Reading the swaps in a minibinder against a DUF4180 protein

The target is the DUF4180 domain-containing protein from Sphingobacterium thalpophilum.

Target sequence: MKIDILKLNDEHIAEVSGDGILLKDLEDGLQIMADCGGVQAYKAILYQENISPDFFELKTRLAGDILQKYTLYDFDIAIVGDFERYNSKSLNDFIFESNKRKKINFVATRDEAIRKLTRS

Starting binder sequence: MSEAVKIAKRLYKAQKEFEKAAIELLEILKEEEKKGGELSKEDAKSLIKQVKDVHINFDLFVVRLIKALIEASGDEEEIEELEEILEEYEKQ

Structure prediction before any mutation:
């Protein structure tokens, strides 16, 4: 796991990347948050290719469990990926509702992720 | 290893008590940051960060401890107890 720090407008944003799946369960979600916090970042950019497909299966509750913890710790993320390819109404509704809040954002580009995480 | 289960349960309960206190403390510190009470805004921000860091790392420690004890145990009843604690913890 590699963490690159972006400092914009007094915001510390951690860009998290690496080979393969970095987020497959709640422990990984906590570890990412702890590592980002260790470098003064409570906002993070994640990439869809580093996230287990189980996250995008709502019946697994993985996304919900992680969102609950990230809300508890005031940790905001933006996930960069291609989410239009999913033809699931329930997932699309979840993404729409998540994007109305600041906690988990689903975006198409890194620039959009930065804009979402730096907005007040 | 049955003593390990008892210690894991104590640490789980301690983390939940810490979490409750940490949430209440963060509410107070965030109000101090807004209005600038007896703590400066800078001091309030620093304490908020410290409380969040300890809280996050305590949470992570408990999860990892229980998983490690499950992997180290050779006792099926102990494993079942530890797995129940982990499941309850992850649901909370």
């Amino acid at each position: 796991m590699k963490i690159d720090i972006l400092k914009l407008n007094d915001e510390h944003i951690a860009e998290v990347s690496g080979d393969g799946i970095l987020l497959k369960d709640l422990e990984d979600g906590l570890q990412i948050m702890a590592d980002c916090g260790g470098v003064q970042a409570y906002k993070a950019i994640l990439y869809q290719e580093n996230i287990s497909p189980d996250f995008f299966e709502l019946k697994t509750r993985l996304a919900g469990d992680i969102l609950q913890k990230y809300t508890l710790y005031d940790f905001d993320i933006a996930i960069v990926g291609d989410f239009e390819r999913y033809n699931s109404k329930s997932l699309n509704d979840f993404i729409f509702e998540s994007n109305k809040r600041k906690k988990i954002n689903f975006v198409a580009t890194r620039d959009e992720a930065i804009r979402k995480l730096t907005r007040s | 290893m049955s003593e390990a289960v008892k210690i894991a349960k104590r640490l789980y309960k301690a983390q939940k008590e810490f979490e409750k206190a940490a949430i209440e403390l963060l509410e107070i510190l965030k109000e101090e940051e807004k209005k600038g009470g007896e703590l400066s805004k800078e001091d309030a921000k620093s304490l908020i960060k410290q409380v969040k860091d300890v809280h996050i790392n305590f949470d992570l420690f408990v999860v990892r401890l229980i998983k490690a004890l499950i992997e180290a145990s050779g006792d099926e009843e102990e494993i079942e107890e530890l797995e129940e604690i982990l499941e309850e913890y992850e649901k909370q």

Nothing here is measured experimentally; all structures and binding effects are computational predictions.

Problem 1. D53, on the binder's second helix, hydrogen-bonds to target Y42. How does D53N fare against the starting binder, our first parent sequence?

Solution. It is predicted to fare better, and the swap is carried forward. N53 keeps the bond to target Y42, rests against target G37 and bonds to its backbone. The likely reason is that an amide can donate a hydrogen bond to a backbone carbonyl, which a charged aspartate cannot.

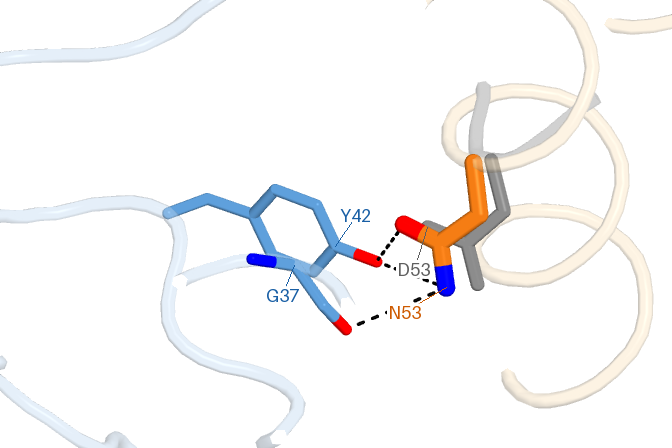
Binder D53N beside target G37 and Y42, with the old side chain gray, the new one orange and target residues blue. Only one of the repeated predictions is pictured each time, with dashes for its possible hydrogen bonds; the discussion ignores those that don't recur across predictions.

Problem 2. On the binder's second helix, D59 touches target L30, hydrogen-bonds to Y73 and forms a salt bridge with K69. Binder K67 pairs with target E27. What happens to binding with D59S and K67E?

Solution. Predicted binding gets much weaker, so the parent sequence stays. S59 retains target L30 and Y73 but loses the salt bridge, while E67 puts an acid beside target E27. That repulsion is a plausible cause, though the swaps are not separated.

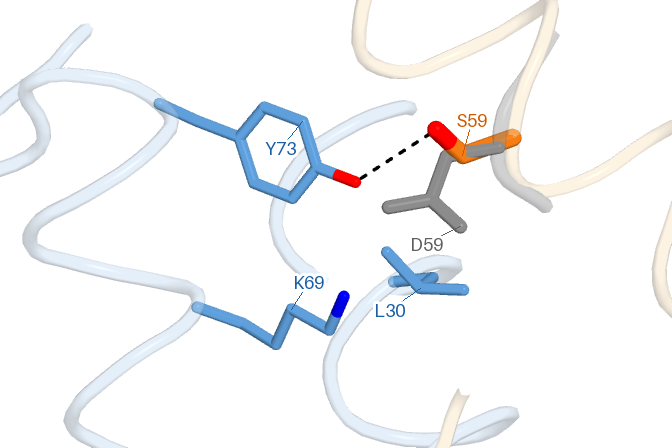
Binder D59S with target L30, K69 and Y73.

Problem 3. Binder K52, on the second helix, lies against target Y42 and bonds to the backbone of Y73. Binder D59 meets target L30, K69 and Y73. What happens to affinity when K52E and D59E are introduced?

Solution. Predicted affinity falls sharply, and both swaps are dropped. The variant cannot be placed reliably on the target, so there are no contacts to explain the loss.

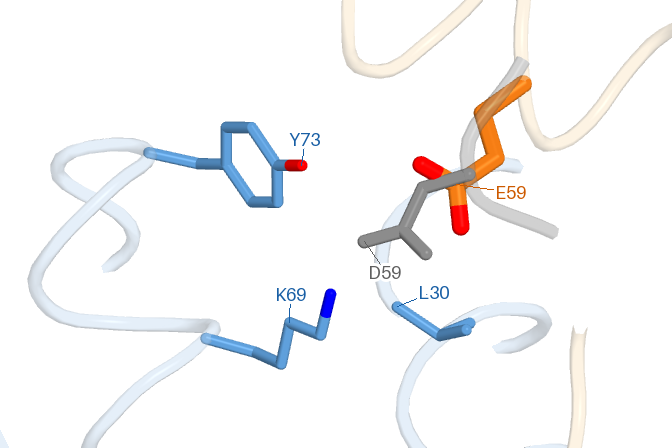
Binder D59E with target L30, K69 and Y73.

Problem 4. Binder K49, on the second helix, touches target Y42 and shares a backbone hydrogen bond with it. Binder D59 still pairs with target K69 and bonds to Y73. How does the K49N, D59A variant fare?

Solution. It fares better in the prediction, and both swaps join the parent sequence. N49 keeps target Y42 and adds a hydrogen bond to Q40. A59 sits against target L30 and Y73, and binder K52 gains a salt bridge with target D74. The aspartate's polar contacts appear dispensable, perhaps because a methyl group suits these greasy neighbours, but neither swap can be credited alone.

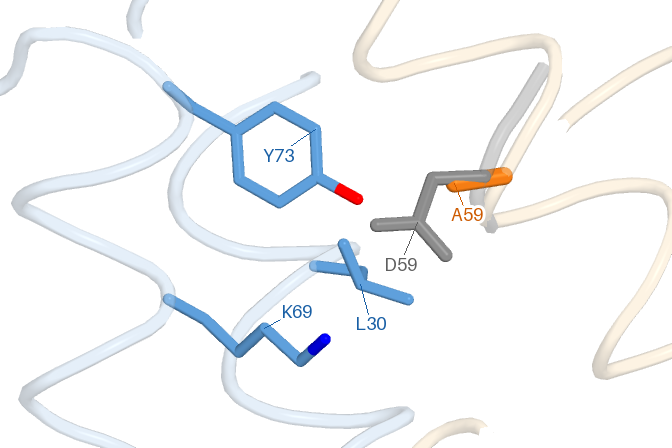
Binder D59A with target L30, K69 and Y73.

Problem 5. E19, on the binder's first helix, leans on target L72. What happens to binding if we go with E19V?

Solution. Binding is expected to weaken greatly, and the swap is discarded. V19 still touches target L72, while binder I56 loses target F75 and binder A59 loses target L30. Other contacts form, however, so the pattern does not clearly explain the drop. Valine's poorer fit to a helix may contribute.

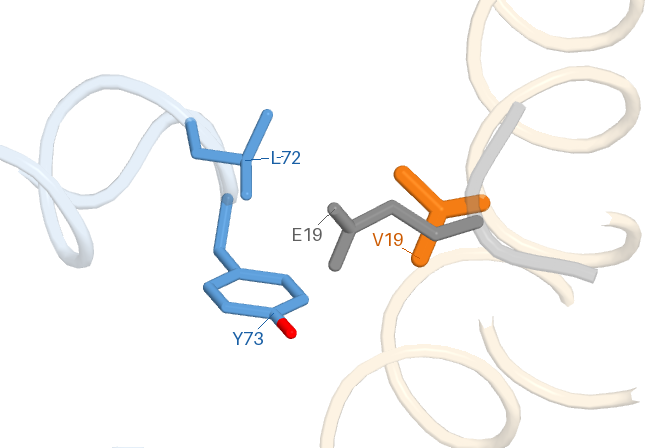
Binder E19V with target L72 and Y73.

Problem 6. L60, on the binder's second helix, nestles against target L30 and Q31. What happens to affinity when L60N is introduced?

Solution. Computed affinity falls steeply, so leucine stays. N60 hydrogen-bonds to target Q31 but gives up the packing. One polar bond probably cannot repay the loss of hydrophobic cover over target L30.

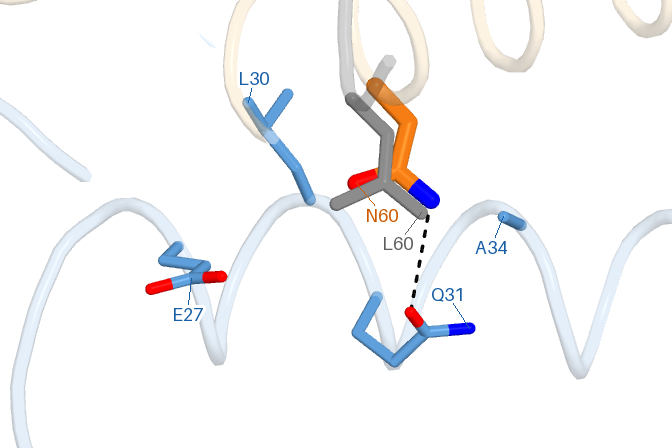
Binder L60N with target E27, L30, Q31 and A34.

Problem 7. On the binder's second helix, I56 fits among target M33, A34, Y73 and F75, while binder V63 touches target E27 and L30. How does the I56M, V63W variant compare with the parent sequence?

Solution. It is predicted to fare far worse and is set aside. M56 trades target A34 and F75 for Y42, and W63 reaches no new partner. Binder N53 also loses its bond to target Y42. Either longer side chain could be disturbing a close fit.

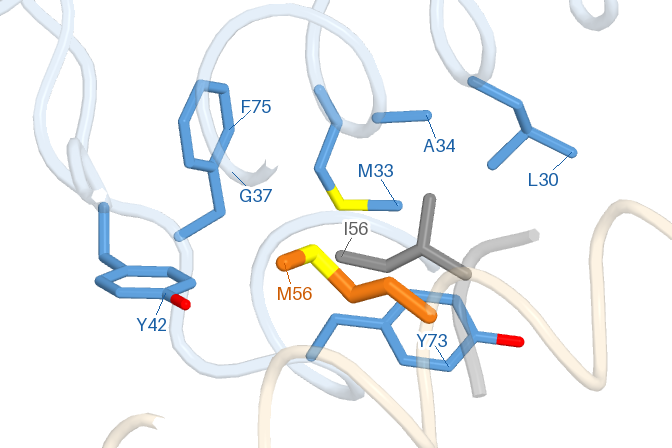
Binder I56M among target M33, A34, Y42, Y73 and F75.

Problem 8. Binder N49 bonds to target Q40 and Y42, and binder I56 contacts target M33, A34, Y73 and F75. What happens to binding with N49Y and I56L?

Solution. Modelled binding gets much weaker, and neither swap is kept. Y49 touches the same partners without the hydrogen bonds, and L56 loses target A34 and F75. Leucine matches isoleucine in size but branches differently, so shape may matter here, as may the lost bonds.

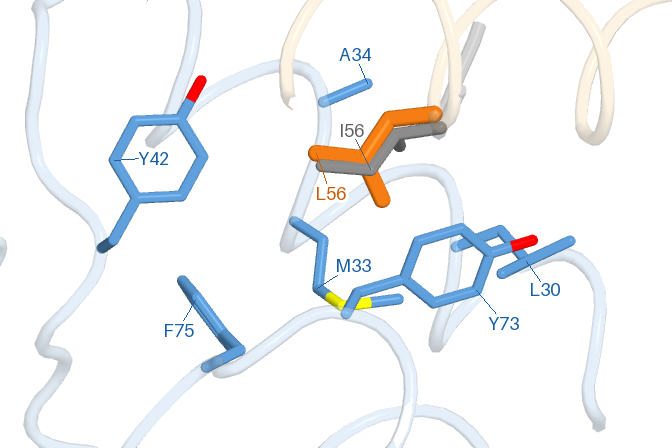
Binder I56L among target M33, A34, Y73 and F75.

Problem 9. Binder H55, on the second helix, rests on target Y73. Binder Y89, on the third, touches target L26 and has a backbone hydrogen bond with K69. What happens to affinity when H55F and Y89R are introduced?

Solution. Predicted affinity drops a long way, leaving the parent sequence unchanged. F55 still meets target Y73, but R89 loses the tyrosine's contacts and brings a positive charge near target K69. This makes Y89R the likelier cause, although it is not tested alone.

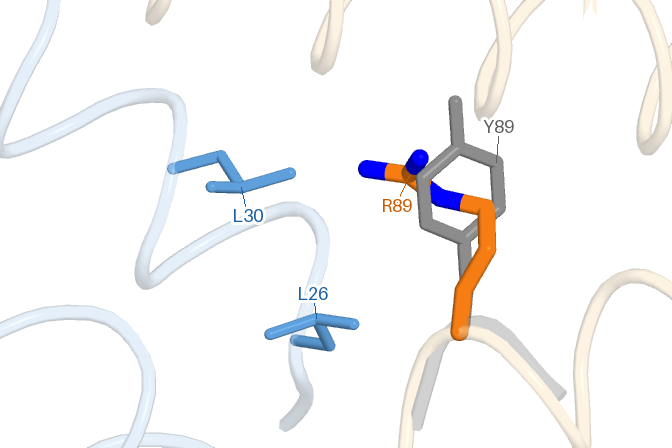
Binder Y89R with target L26 and L30.

Problem 10. Binder E19 touches target L72, and binder E90, on the third helix, touches target L26. How does the E19K, E90D variant fare?

Solution. It fares far worse in the prediction and is dropped. Both new residues keep those partners, so their direct contacts offer little explanation. Since E19V also does poorly, losing the glutamate at binder position 19 is a reasonable suspect.

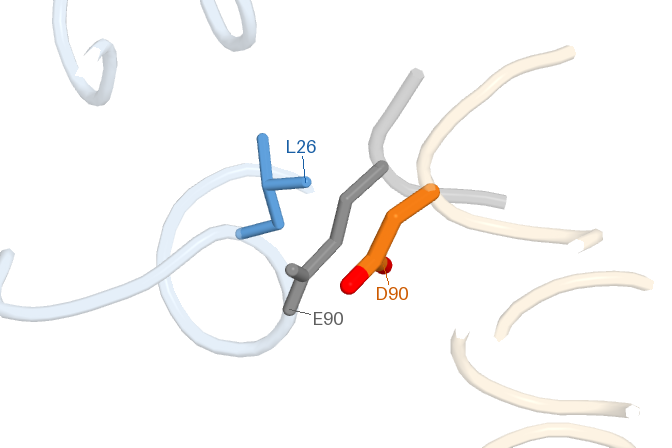
Binder E90D beside target L26.

Problem 11. On the binder's second helix, N57 only grazes target A34, while L60 lies against target L30 and Q31. What happens to binding if we go with N57V and L60A?

Solution. Binding is predicted to be far weaker, and the parent sequence stands. No dependable arrangement of the complex emerges. By analogy with L60N, removing leucine's nonpolar bulk may be responsible, but N57V could contribute.

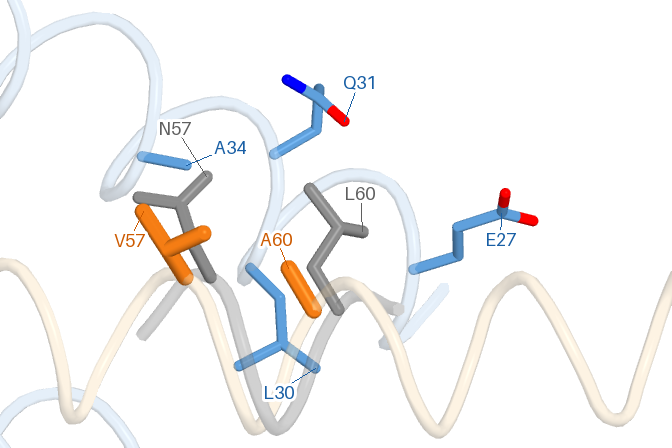
Binder L60A and N57V with target E27, L30, Q31 and A34.

Problem 12. Binder E90 rests on target L26, and Q92, at the binder's tail, has a backbone hydrogen bond with target K69. What happens to affinity when E90A and Q92S are introduced?

Solution. Predicted affinity rises, and both swaps enter the parent sequence. A90 only brushes target L26, D65, Q68 and K69, and S92 makes its backbone bond with target Q68. Binder Y89 gains packing against target L30 and K69 and a hydrogen bond to Y73. Smaller neighbours may let this tyrosine settle in, though their separate contributions are unknown.

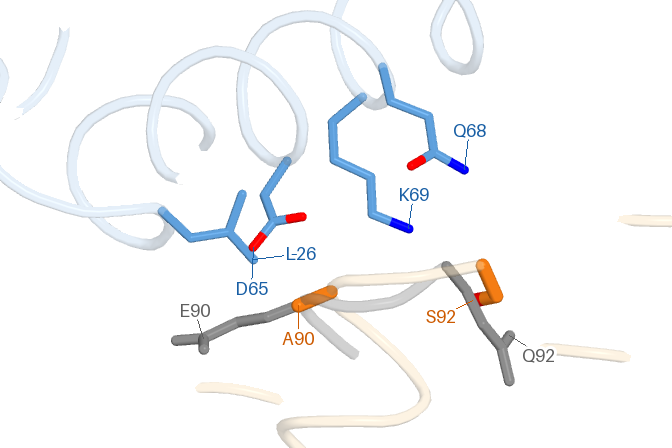
Binder E90A and Q92S with target L26, D65, Q68 and K69.

Problem 13. Binder E87, on the third helix, forms a salt bridge with target R61, and binder S92 has a backbone bond with target Q68. How does the E87Q, S92K variant fare?

Solution. It is predicted to fare worse and is not kept. Q87 has no lasting partner, K92 merely skims target K69 and L72, and binder Y89 loses packing against target L30 and K69. Giving up both polar links probably loosens this end of the binder.

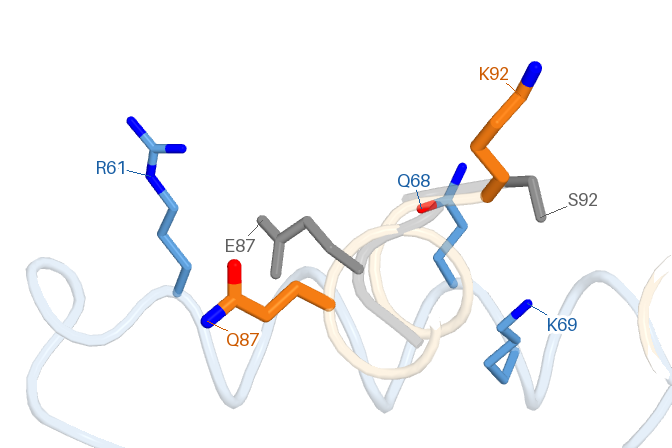
Binder S92K and E87Q with target R61, Q68 and K69.

Problem 14. Binder Q15, on the first helix, just reaches target Y73, while binder I56 sits among target M33, A34, Y73 and F75. What happens to binding with Q15W and I56M?

Solution. Computed binding gets much weaker, so both swaps are discarded. W15 makes only glancing contact with target K69 and Y73. M56 again exchanges target A34 and F75 for Y42. The repetition suggests that isoleucine fits this pocket better, although position 56 never changes alone.

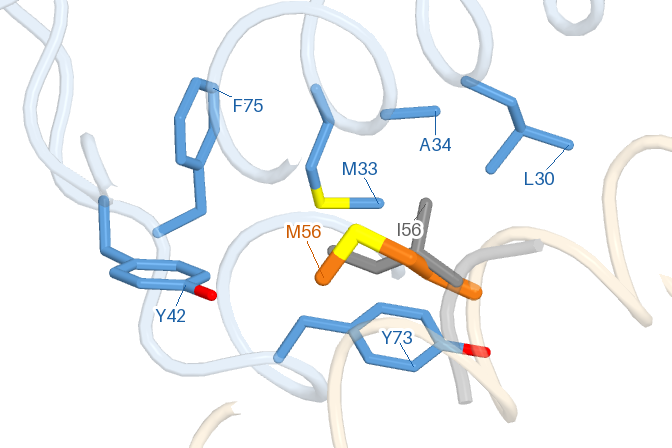
Binder I56M among target M33, A34, Y42, Y73 and F75.

Problem 15. Binder Q15 lightly touches nothing that is swapped here, but binder R64, on the second helix, pairs with target E27 and hydrogen-bonds to Q31. Binder A90 brushes target L26, D65, Q68 and K69. What happens to affinity when R64S and A90G are introduced?

Solution. Affinity is expected to fall, and the parent sequence stays. S64 hydrogen-bonds to target E27 but loses the salt bridge and the bond to Q31. G90 keeps the same light contacts. Lost charge pairing, a more flexible helix with glycine, or both could account for the decline.

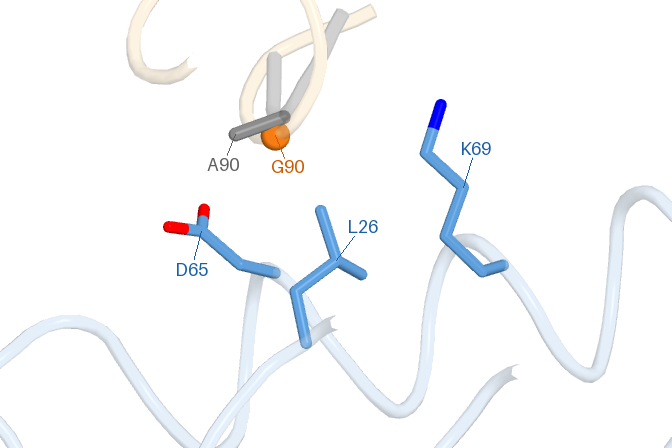
Binder A90G with target L26, D65 and K69.

Problem 16. Binder E87 pairs with target R61, and binder S92 shares a backbone bond with target Q68. How does the E87A, S92D variant compare with the parent sequence?

Solution. It is predicted to fare far worse and is dropped. D92 keeps the backbone bond, but A87 loses the salt bridge. Binder Y89 also loses its packing against target L30 and K69 and its bond to Y73. As in trial 13, the salt bridge may help position the third helix, though the tail swap could also matter.

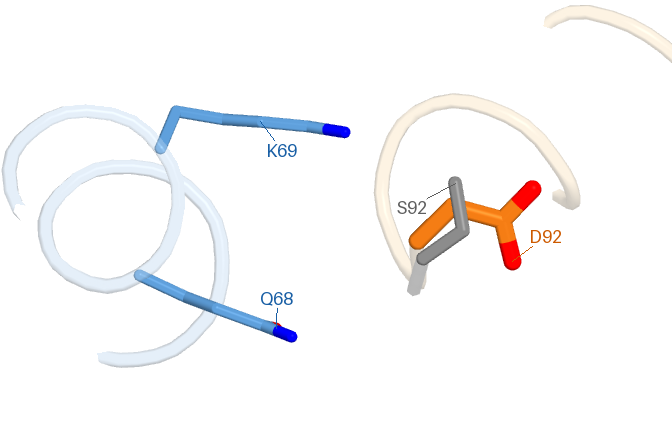
Binder S92D with target Q68 and K69.

Problem 17. Binder Q15 makes only faint contact with target Y73. What happens to binding if we go with Q15E?

Solution. Predicted binding gets weaker, so glutamine stays. E15 holds no consistent contact, binder A59 loses target Y73, and binder K91 loses a backbone bond with target Q68. A charge may be harder to accommodate here than a neutral amide, but the contacts leave the cause uncertain.

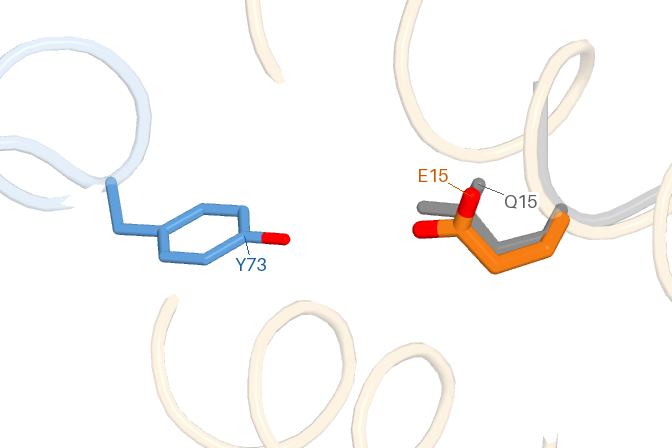
Binder Q15E beside target Y73.

Problem 18. On the binder's second helix, K45 grazes target D10 and H55 lies against target Y73. What happens to affinity when K45R and H55N are introduced?

Solution. Modelled affinity falls, and neither swap is carried forward. R45 finds no stable partner, while N55 still touches target Y73. Despite new contacts from the first helix, binder I56 loses target F75 and binder Y89 loses packing against target L30 and K69. The histidine ring may support its neighbours, though this trial does not isolate it.

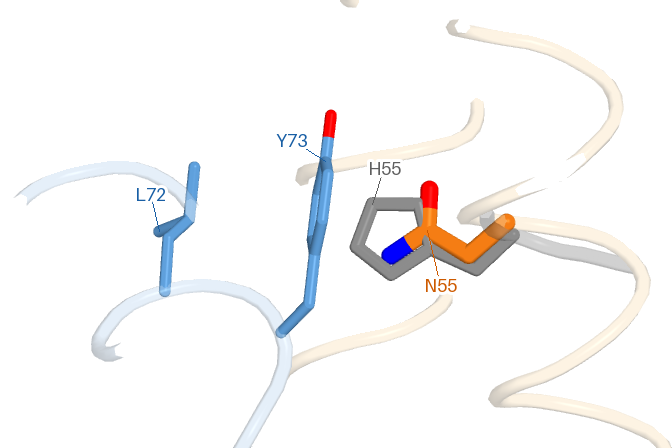
Binder H55N with target L72 and Y73.

Problem 19. Binder E19 leans on target L72, and binder A90 lightly touches target L26, D65, Q68 and K69. How does the E19V, A90V variant fare?

Solution. It fares far worse in the prediction and is set aside. V19 retains target L72 and V90 sits more firmly against target L26 and D65, but binder I56 loses target F75 and binder Y89 loses target L30. E19V is very costly alone and may explain the result, leaving the effect of A90V unclear.

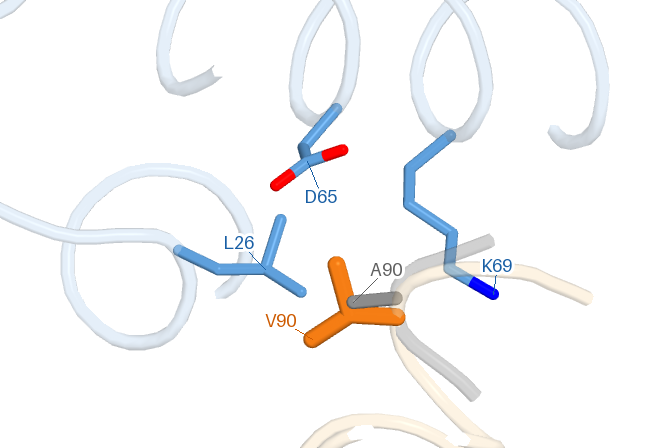
Binder A90V with target L26, D65 and K69.

The best design overall comes from trial 12 and carries K49N, D53N, D59A, E90A and Q92S. It is predicted to fare far better than the starting binder, and its interface is modelled with confidence.

Final binder sequence: MSEAVKIAKRLYKAQKEFEKAAIELLEILKEEEKKGGELSKEDAKSLINQVKNVHINFALFVVRLIKALIEASGDEEEIEELEEILEEYAKS

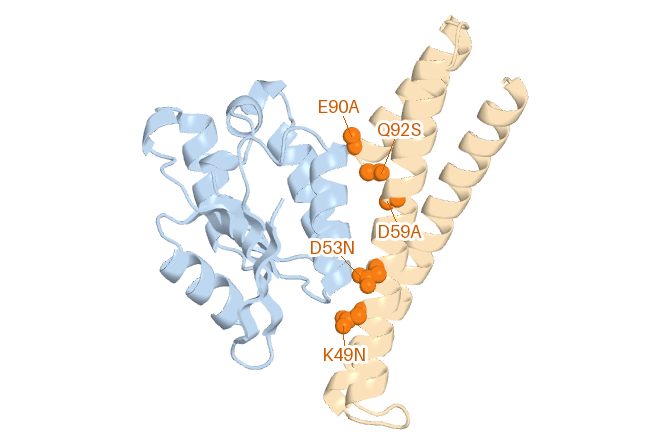
The whole final complex, with the target pale blue, the binder pale orange and side chains that differ from the start as orange spheres.

Against this target, the predictions favor a closely fitted nonpolar centre on the binder's second helix. That means isoleucine at 56 for target M33, A34, Y73 and F75, and leucine at 60 for target L30 and Q31, flanked by binder H55, a small A59 and V63.

Around that centre, they favor neutral amides at binder 49 and 53, facing target Y42 and G37, with D53N the only gain shown by a single swap. They also favor complementary charges: binder K30 and K52 for target D74, binder R64 and K67 for target E27, and binder E87 for target R61. Near the binder's tail, the preferred arrangement is a tyrosine at 89 reaching target L26, L30, K69 and Y73, with alanine at 90 and serine at 92.

The clearest things to avoid in the binder, judging by single-swap predictions, are asparagine at 60, valine at 19 and, less severely, glutamate at 15. Paired swaps also argue against reshaping binder I56, giving up the salt bridges to target E27 and R61, or adding like charges beside target E27 and K69.